# Mutating a nanobody against a cupin domain protein

The target was a cupin domain-containing protein from an Armatimonadota bacterium: MRKITLSELPESALPAETGTVLRRFTGGENLTLARITFAAGSVLPGHAHVNEQFTVVLEGTLRFVGKDGETTDVHAGEVMHLPPHVFHGATALTDATVLDVFAPVRADWGTPQAG

The starting nanobody was: QVQLQESGGGLVQAGGSLRLSCAASERTFSIQIMGWFRQGPGKEREFAAAIRWYEDFTYYADSVKGRFTISRDNDKNTVYLQMNSLKPDDTAVYYCAASWYDDLAEFKKEEFADYWGQGTQVTVSS

The predicted pose of the binder on its target:
Amino acid sequence: MRKITLSELPESALPAETGTVLRRFTGGENLTLARITFAAGSVLPGHAHVNEQFTVVLEGTLRFVGKDGETTDVHAGEVMHLPPHVFHGATALTDATVLDVFAPVRADWGTPQAG
Amino acid sequence: QVQLQESGGGLVQAGGSLRLSCAASERTFSIQIMGWFRQGPGKEREFAAAIRWYEDFTYYADSVKGRFTISRDNDKNTVYLQMNSLKPDDTAVYYCAASWYDDLAEFKKEEFADYWGQGTQVTVSS
């Protein structure tokens, strides 16, 4: 068993349509865990992946946008469940901090210590 | 809907070169990956090359590594496939494809490509 301090993991940017979206992440054999911070007004473009995702909003409010433009606002203490293959984008309505959980691992992200 | 239009196909001698282009009609949706598949006579369609739209990160099938180069021009909504040292076995219809999936492993499996072009014929004569 191993303790991981999220704030000590390397930080990198996610592709954002607008604003700044920063990621710190770690992975095991089956899961990737990421802390994601959004500057208010930041927009992640819509995308999909095979990974099932839970997004736990720790601070602020994140607006999820679906393929047909439908929106769902997720506030601190709330969770968005994204089944595999589900198209989703996100807009930060405030500064926001979230915890994303992916299964299976996001192998495309590599390891946190590889630059 | 996004439409993909290939160009640059044709007849070329073995050892020669061609450059394929694929223009997207617009960028009003989230394209994450663009790339090329090819289908030779009597063969299944197979992956050839892909590039991430937001990064210069590229992937190639083993059969084309070192000979083919994929690149992009974001201002023109276009990807290119430079094909060098062409062989008769490279004869195929080449299809441009695009995806809103952000993982190249999924894109290599053609069922995860969301948009397809009509294809352009490349014929390499001996």
């Amino acid at each position: 068993m191993r303790k991981i301090t999220l704030s000590e993991l390397p930080e990198s940017a996610l592709p954002a349509e607008t604003g700044t979206v920063l990621r710190r992440f770690t992975g095991g054999e089956n899961l990737t865990l990421a802390r994601i911070t959004f500057a208010a007004g930041s927009v992640l473009p819509g995308h999909a992946h095979v990974n099932e995702q839970f997004t736990v909003v720790l601070e602020g409010t994140l607006r999820f946008v679906g393929k047909d433009g439908e929106t769902t606002d997720v506030h601190a203490g709330e969770v968005m469940h994204l089944p595999p293959h589900v198209f989703h984008g996100a807009t930060a309505l405030t500064d926001a901090t979230v915890l994303d959980v992916f299964a299976p691992v996001r192998a495309d992200w590599g390891t946190p210590q590889a630059g | 809907q996004v439409q993909l239009q290939e160009s640059g196909g044709g007849l070329v001698q073995a050892g020669g070169s061609l450059r394929l282009s694929c223009a997207a009609s617009e960028r009003t949706f989230s394209i994450q990956i663009m790339g090329w598949f090819r289908q030779g006579p009597g063969k299944e369609r197979e992956f050839a090359a892909a590039i991430r739209w937001y990064e210069d990160f590229t992937y190639y099938a083993d059969s084309v590594k070192g000979r083919f180069t994929i690149s992009r021009d974001n201002d023109k909504n276009t990807v290119y496939l430079q094909m060098n040292s062409l062989k008769p076995d490279d004869t195929a219809v080449y299809y441009c494809a695009a995806s809103w999936y952000d993982d190249l492993a999924e894109f290599k499996k053609e069922e995860f490509a969301d948009y397809w072009g009509q294809g352009t014929q490349v014929t390499v004569s001996s």

Residues are numbered sequentially along each chain, not by an antibody scheme. Every structure and binding outcome described here was predicted by computer rather than measured.

The site on the target consisted mostly of loops: the stretch from Pro45 to Asn51, with Pro15, Glu17, His85, Phe87 and Arg106 around it, plus Asp108 in a helix. The nanobody approached mainly through CDR3, where Trp100 and Asp102 formed backbone hydrogen bonds with the target's Ala48. From CDR1, Gln32 lay against the target's His47, and from CDR2, Tyr54 met its Pro15. Each variant was built on the running best, initially the starting nanobody, and compared with it.

## Variant 1

Mutating tyrosine 101 to leucine in CDR3 was predicted to destabilize the complex severely. The tyrosine had rested against the target's Ala48, His49 and His85, and hydrogen-bonded to His85. Leucine offers neither a flat ring nor a hydroxyl, which may explain why the variant could not be placed reliably on the target.

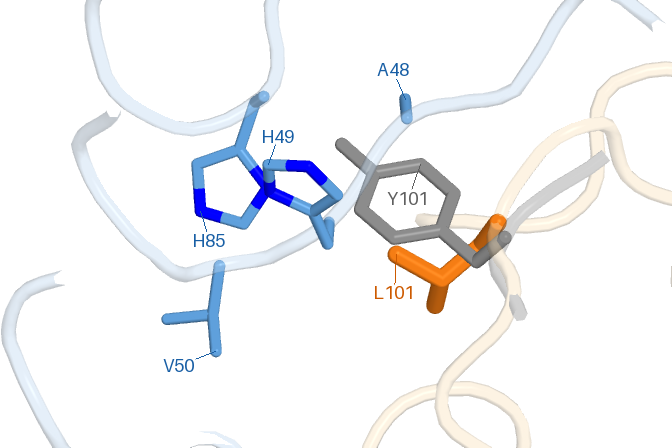
Tyrosine 101 to leucine beside the target's Ala48, His49, Val50 and His85, with the old side chain gray, the new one orange and target residues blue. These views use one predicted model apiece and draw its polar contacts as dashes; the text follows the consensus of the predictions, so the two can differ.

## Variant 2

Tyrosine 101 to serine was strongly disfavored by the calculation, again with no dependable binding mode. Serine keeps a hydroxyl but is probably too short to reach the target's His85 or cover His49. With the leucine result, this suggested that neither greasy bulk nor a small polar group could replace tyrosine.

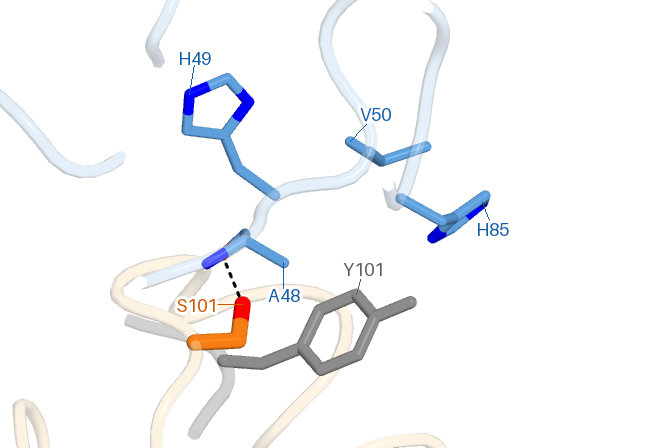
Tyrosine 101 to serine, with the target's Ala48, His49, Val50 and His85.

## Variant 3

Glutamate 106 to aspartate, also in CDR3, left predicted binding essentially unchanged. Glutamate had leaned on the target's Val50, whereas the shorter aspartate only grazed it, so that contact seemed to contribute little. The starting nanobody remained the running best.

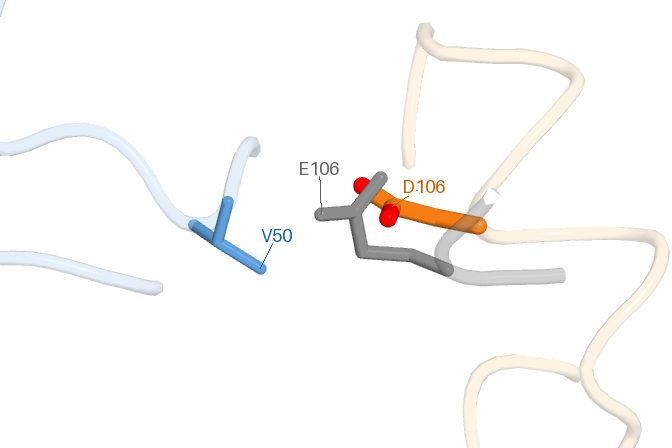
Glutamate 106 to aspartate near the target's Val50.

## Variant 4

With serine 30 to isoleucine in CDR1, the nanobody was predicted to bind more weakly. Serine had only brushed the target's Pro45 and Gly46, and the variant's position was uncertain. A branched hydrophobic group may fit poorly so near the target's backbone.

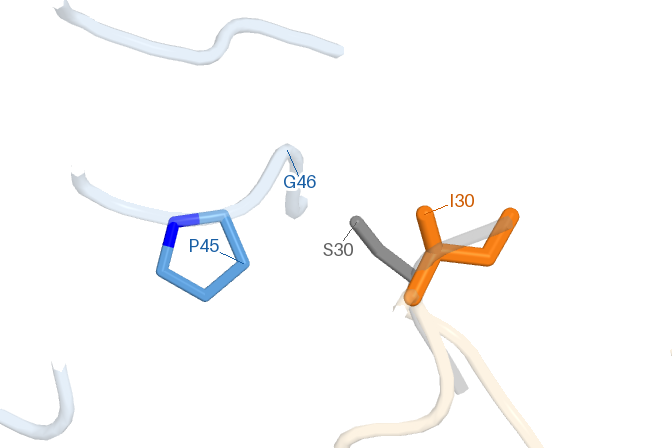
Serine 30 to isoleucine beside the target's Pro45 and Gly46.

## Variant 5

Arginine 52 to proline in CDR2, together with glutamate 106 to aspartate, was predicted to diminish binding. Arg52 had sat at the fringe of the target's Asp108, and Glu106 against its Val50; the variant gave no trustworthy arrangement. Since the aspartate alone had been neutral, proline was the likelier cause, perhaps by constraining the backbone or removing a positive charge near Asp108.

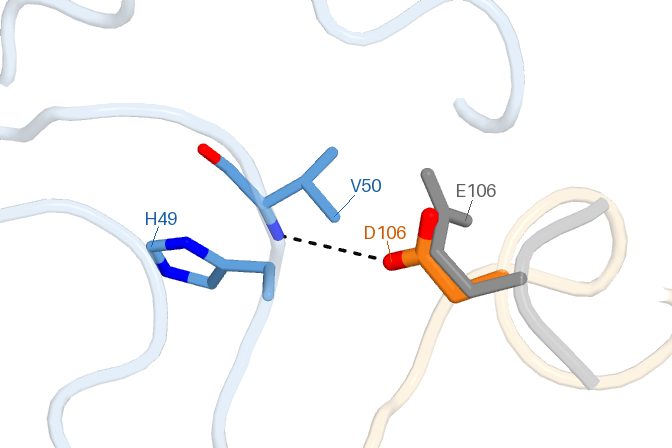
Glutamate 106 to aspartate, with the target's His49 and Val50.

## Variant 6

Tryptophan 100 to valine in CDR3 was predicted to stabilize the complex. Valine kept the backbone hydrogen bond to the target's Ala48 and the contact with Phe87, while giving up tryptophan's contact with Lys67. A compact, beta-branched residue suits an extended backbone and may have settled more easily against this loop. The variant became the running best.

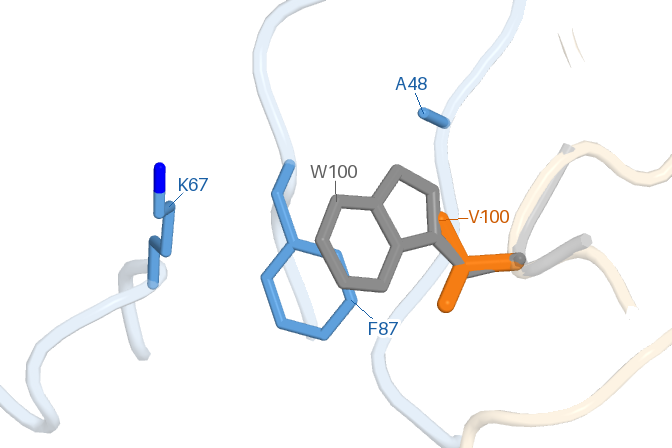
Tryptophan 100 to valine among the target's Ala48, Lys67 and Phe87.

## Variant 7

The calculation strongly disfavored phenylalanine 112 to arginine in CDR3. The ring had covered the target's Val50 and His85, and without it no convincing complex emerged. A flexible, charged side chain was presumably a poor partner for this largely nonpolar patch.

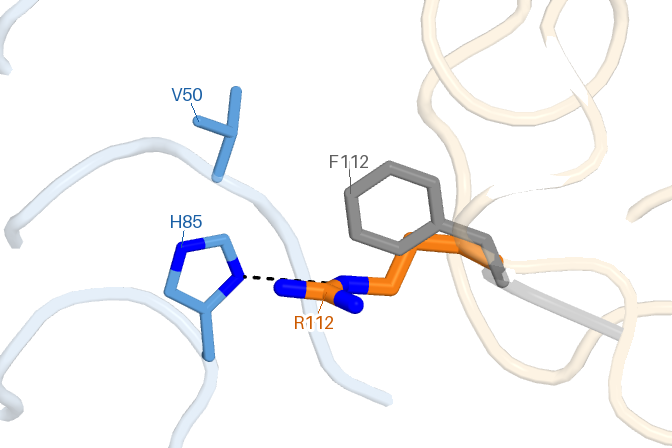
Phenylalanine 112 to arginine beside the target's Val50 and His85.

## Variant 8

Phenylalanine 57 to histidine in CDR2 made no appreciable difference to predicted binding, and was not kept. Neither ring engaged the target consistently. A salt bridge from the nanobody's Arg52 to the target's Asp108, present in the running best, disappeared without evident cost.

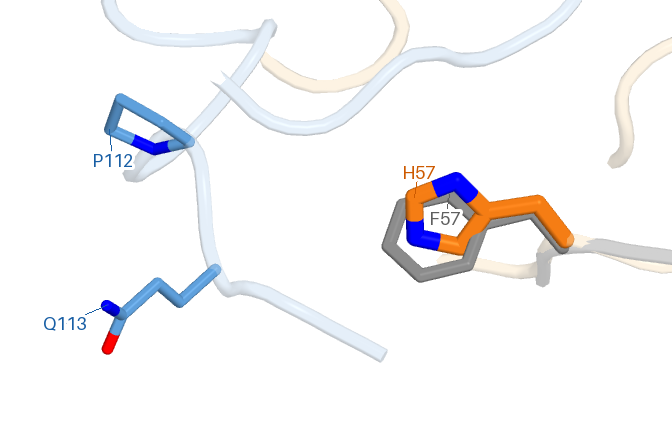
Phenylalanine 57 to histidine, with the target's Pro112 and Gln113.

## Variant 9

Combining aspartate 102 to tyrosine with phenylalanine 112 to leucine was predicted to weaken binding greatly. Besides its backbone bond to the target's Ala48, Asp102 had formed a salt bridge with Arg106, though it also lay near the like-charged Asp108. The mutations removed both that carboxylate and the ring over the target's Val50 and His85. No reliable geometry remained, and either loss could have been responsible.

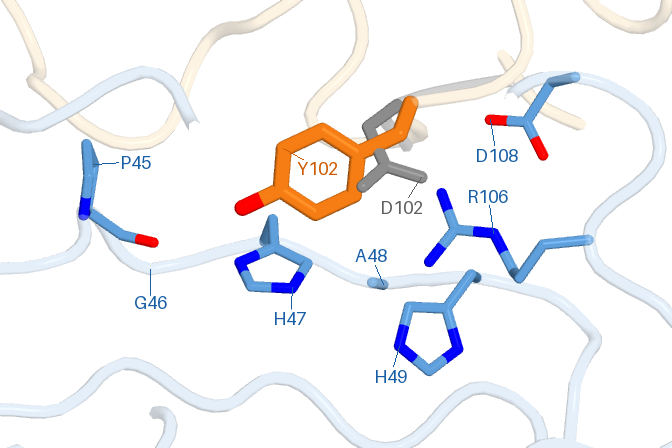
Aspartate 102 to tyrosine, with the variant overlaid on the earlier design's pose, beside the target's Pro45 to His49, Arg106 and Asp108.

## Variant 10

The calculation was indifferent to lysine 108 to threonine in the nanobody's CDR3. Neither side chain made lasting contact with the target, consistent with a position outside the interface. The running best kept its lysine.

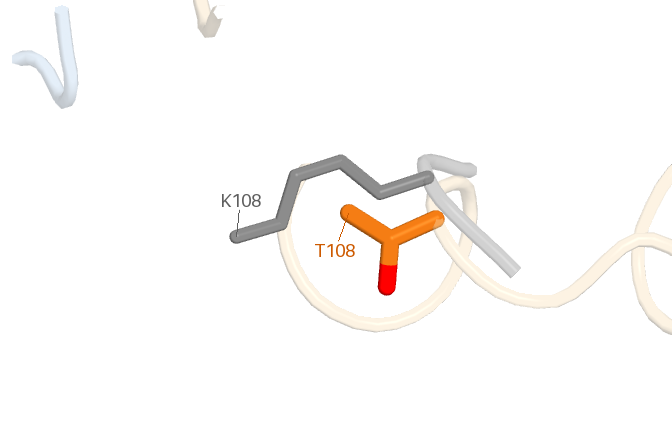
Lysine 108 to threonine, with no target residue close enough to be drawn.

## Variant 11

Serine 30 to asparagine, paired with tyrosine 54 to phenylalanine, was predicted to destabilize the complex markedly. In the running best, Ser30 hydrogen-bonded to the backbone of the target's Gly46 and touched Phe87, while Tyr54 rested on Pro15. The variant's placement was unresolved. Crowding at position 30 would fit the isoleucine result, but the missing tyrosine hydroxyl could also have mattered.

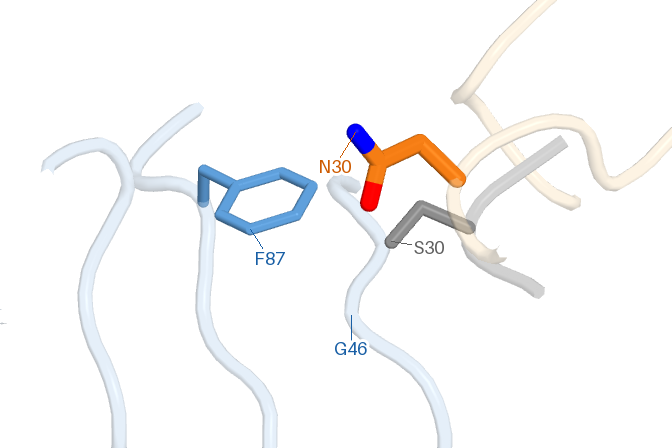
Serine 30 to asparagine near the target's Gly46 and Phe87.

## Variant 12

Phenylalanine 29 to asparagine in CDR1 was disfavored by the calculation. The ring had lain against the target's Glu17, whereas asparagine only skimmed Glu17, Pro45 and Gly46. Elsewhere, the nanobody's Tyr54, Glu55 and Asp102 picked up contacts with the target's Pro45, Pro15 and His47, respectively, and the Arg52 salt bridge was lost. The gains apparently did not make up for the missing aromatic surface.

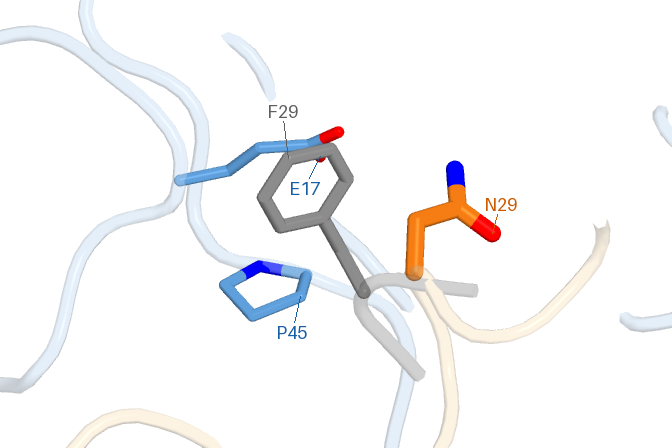
Phenylalanine 29 to asparagine beside the target's Glu17 and Pro45.

## Variant 13

Aspartate 103 to serine and alanine 113 to isoleucine, both in CDR3, were together predicted to boost binding. Asp103 had pressed against the target's Asp108, putting negative charges side by side; serine kept the contact without the repulsion. That relief was a plausible explanation, although the nanobody's Arg52 lost its salt bridge. Neither residue at 113 engaged the target consistently, but an indirect contribution could not be excluded. Both mutations entered the running best.

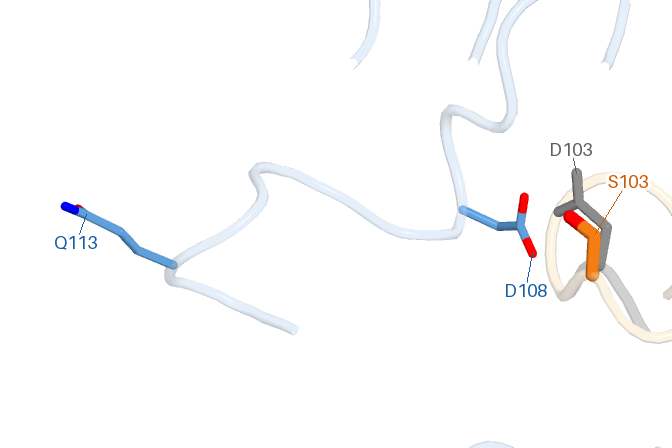
Aspartate 103 to serine, with the target's Asp108 and Gln113.

## Variant 14

A variant carrying tyrosine 54 to arginine and tyrosine 101 to leucine was predicted to bind far more weakly. It gave up the ring on the target's Pro15 and the tyrosine that met Ala48, His49 and His85, and could not be positioned with confidence. Leucine 101 had already been very damaging alone, so little could be learned about the arginine.

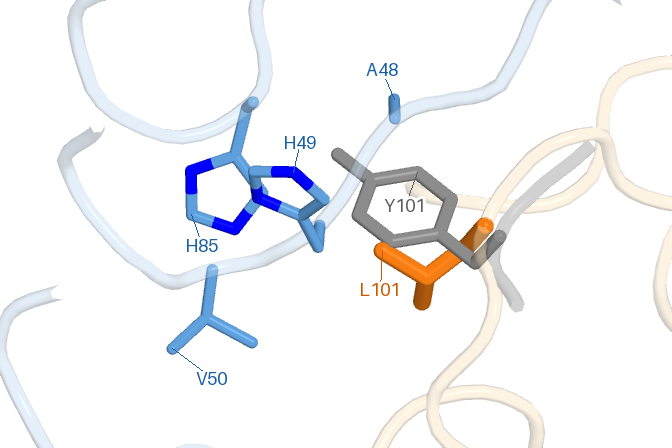
Tyrosine 101 to leucine among the target's Ala48, His49, Val50 and His85.

## Variant 15

Tyrosine 54 to proline with serine 103 to phenylalanine was heavily disfavored by the calculation. Proline still touched the target's Pro15, and phenylalanine reached Ala107 as well as Asp108. The nanobody even regained the Arg52 salt bridge and added a hydrogen bond from Asp102 to the target's His47. These contacts did not explain the result; backbone strain from proline or a bulky ring beside a carboxylate were possibilities.

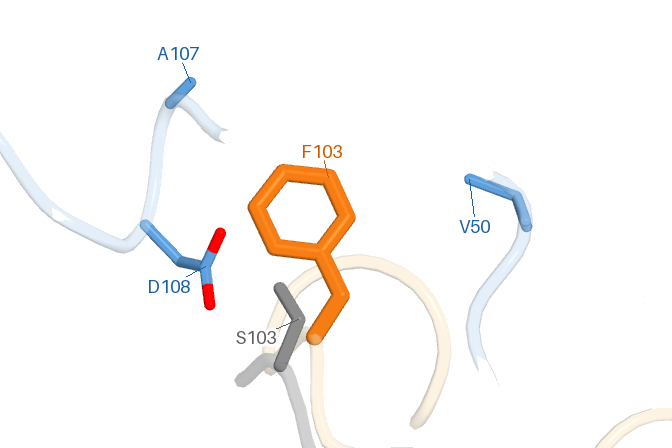
Serine 103 to phenylalanine near the target's Val50, Ala107 and Asp108.

## Variant 16

Shortening two side chains, glutamine 32 to asparagine and glutamate 106 to threonine, was predicted to diminish binding. Asn32 retained glutamine's hydrogen bond to the backbone of the target's Gly46 but no longer lay against His47, and Thr106 scarcely reached Val50. The nanobody's Asp102 gained contact with His47, while Ser30 lost its bond to Gly46. Since aspartate at 106 had been tolerated, a loosened CDR1 seemed the likelier cause, though neither mutation was tested alone.

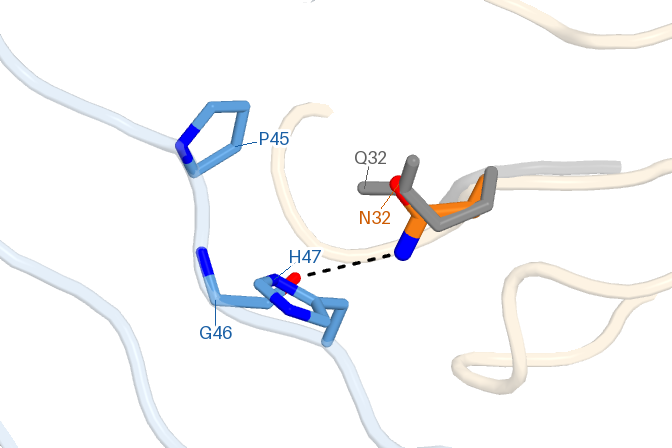
Glutamine 32 to asparagine beside the target's Pro45, Gly46 and His47.

## Variant 17

With serine 103 to asparagine, the nanobody was predicted to bind more tightly. Where serine had touched the target's Asp108, asparagine nestled against His49 and Val50 and hydrogen-bonded to the Val50 backbone and to Asn51. The nanobody's Arg52 regained its salt bridge with Asp108 and bonded to that residue's backbone, while Tyr101 gained contact with Val50. The neutral amide apparently supplied reach and hydrogen bonding without aspartate's repulsion. This became the running best.

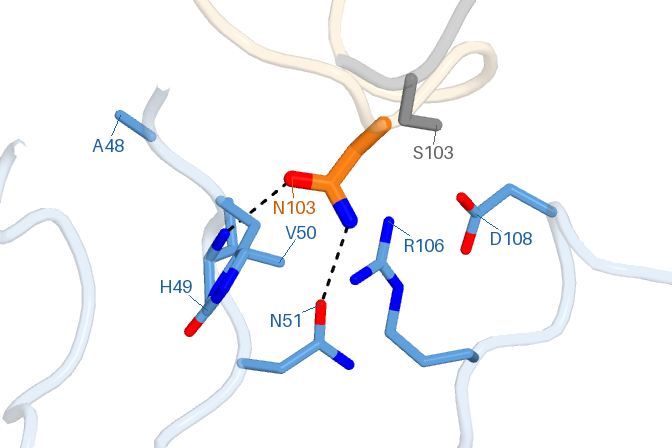
Serine 103 to asparagine among the target's Ala48 to Asn51, Arg106 and Asp108.

## Variant 18

Reverting valine 100 to tryptophan was predicted to destabilize the complex. Tryptophan kept the interactions with the target's Ala48 and Phe87 and recovered Lys67, and the nanobody's Ser30 gained contact with Gly46. However, Phe29 left the target's Pro45, and Arg52 lost its bond to the Asp108 backbone. The larger ring may have shifted the neighboring loops, and valine was retained.

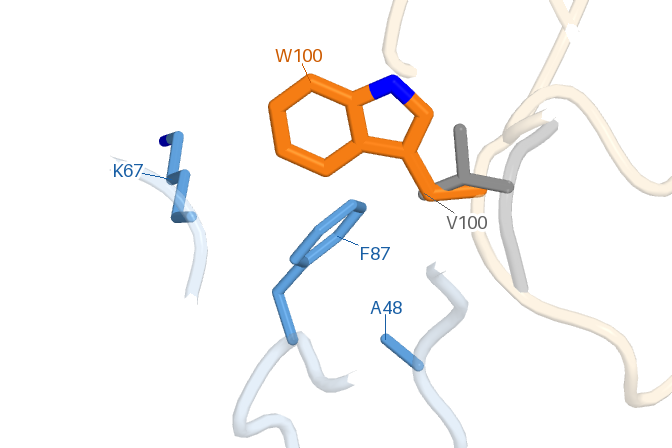
Valine 100 to tryptophan, with the target's Ala48, Lys67 and Phe87.

## The final design

The best design overall was variant 17: QVQLQESGGGLVQAGGSLRLSCAASERTFSIQIMGWFRQGPGKEREFAAAIRWYEDFTYYADSVKGRFTISRDNDKNTVYLQMNSLKPDDTAVYYCAASVYDNLAEFKKEEFIDYWGQGTQVTVSS

It carried tryptophan 100 to valine, aspartate 103 to asparagine and alanine 113 to isoleucine. It was predicted to bind much more tightly than the starting nanobody, although confidence in its modelled interface was only moderate.

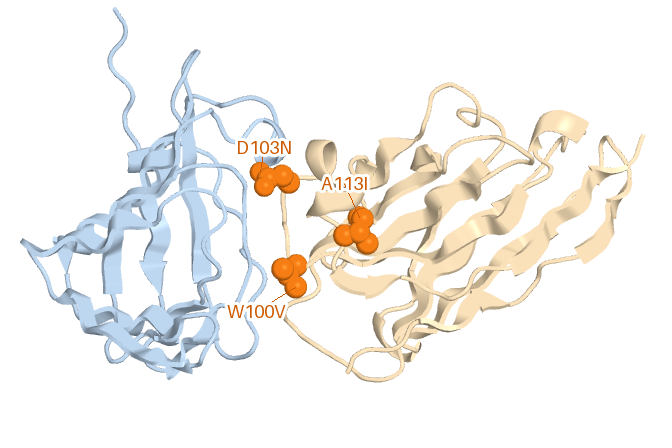
The whole final complex, with the target pale blue, the nanobody pale orange and side chains differing from the start shown as orange spheres.

## What this target wants from a binder

The predictions favored a CDR3 running along the target's Ala48 to Asn51, held by backbone hydrogen bonds from nanobody positions 100 and 102. They preferred compact valine to tryptophan at 100, tyrosine at 101 against the target's His49 and His85, and phenylalanine at 112 over its Val50 and His85. At 103 they favored asparagine, a neutral side chain able to hydrogen-bond to the loop. Aspartate at 102 complemented the target's Arg106, though its importance was never isolated.

Around that core, the calculations supported an aromatic residue at nanobody position 29 and a small serine at 30. Gln32, Arg52 and Tyr54 also appeared worth keeping, but were changed only in combination, and the Arg52 salt bridge did not track the outcomes. Positions 57, 106 and 108 each tolerated a substitution.

The predictions argued against leucine or serine at 101, arginine at 112 and added bulk at 30, and more tentatively against proline at 52 or 54 and a negative charge at 103 beside the target's Asp108. Extra contacts alone did not ensure tighter predicted binding.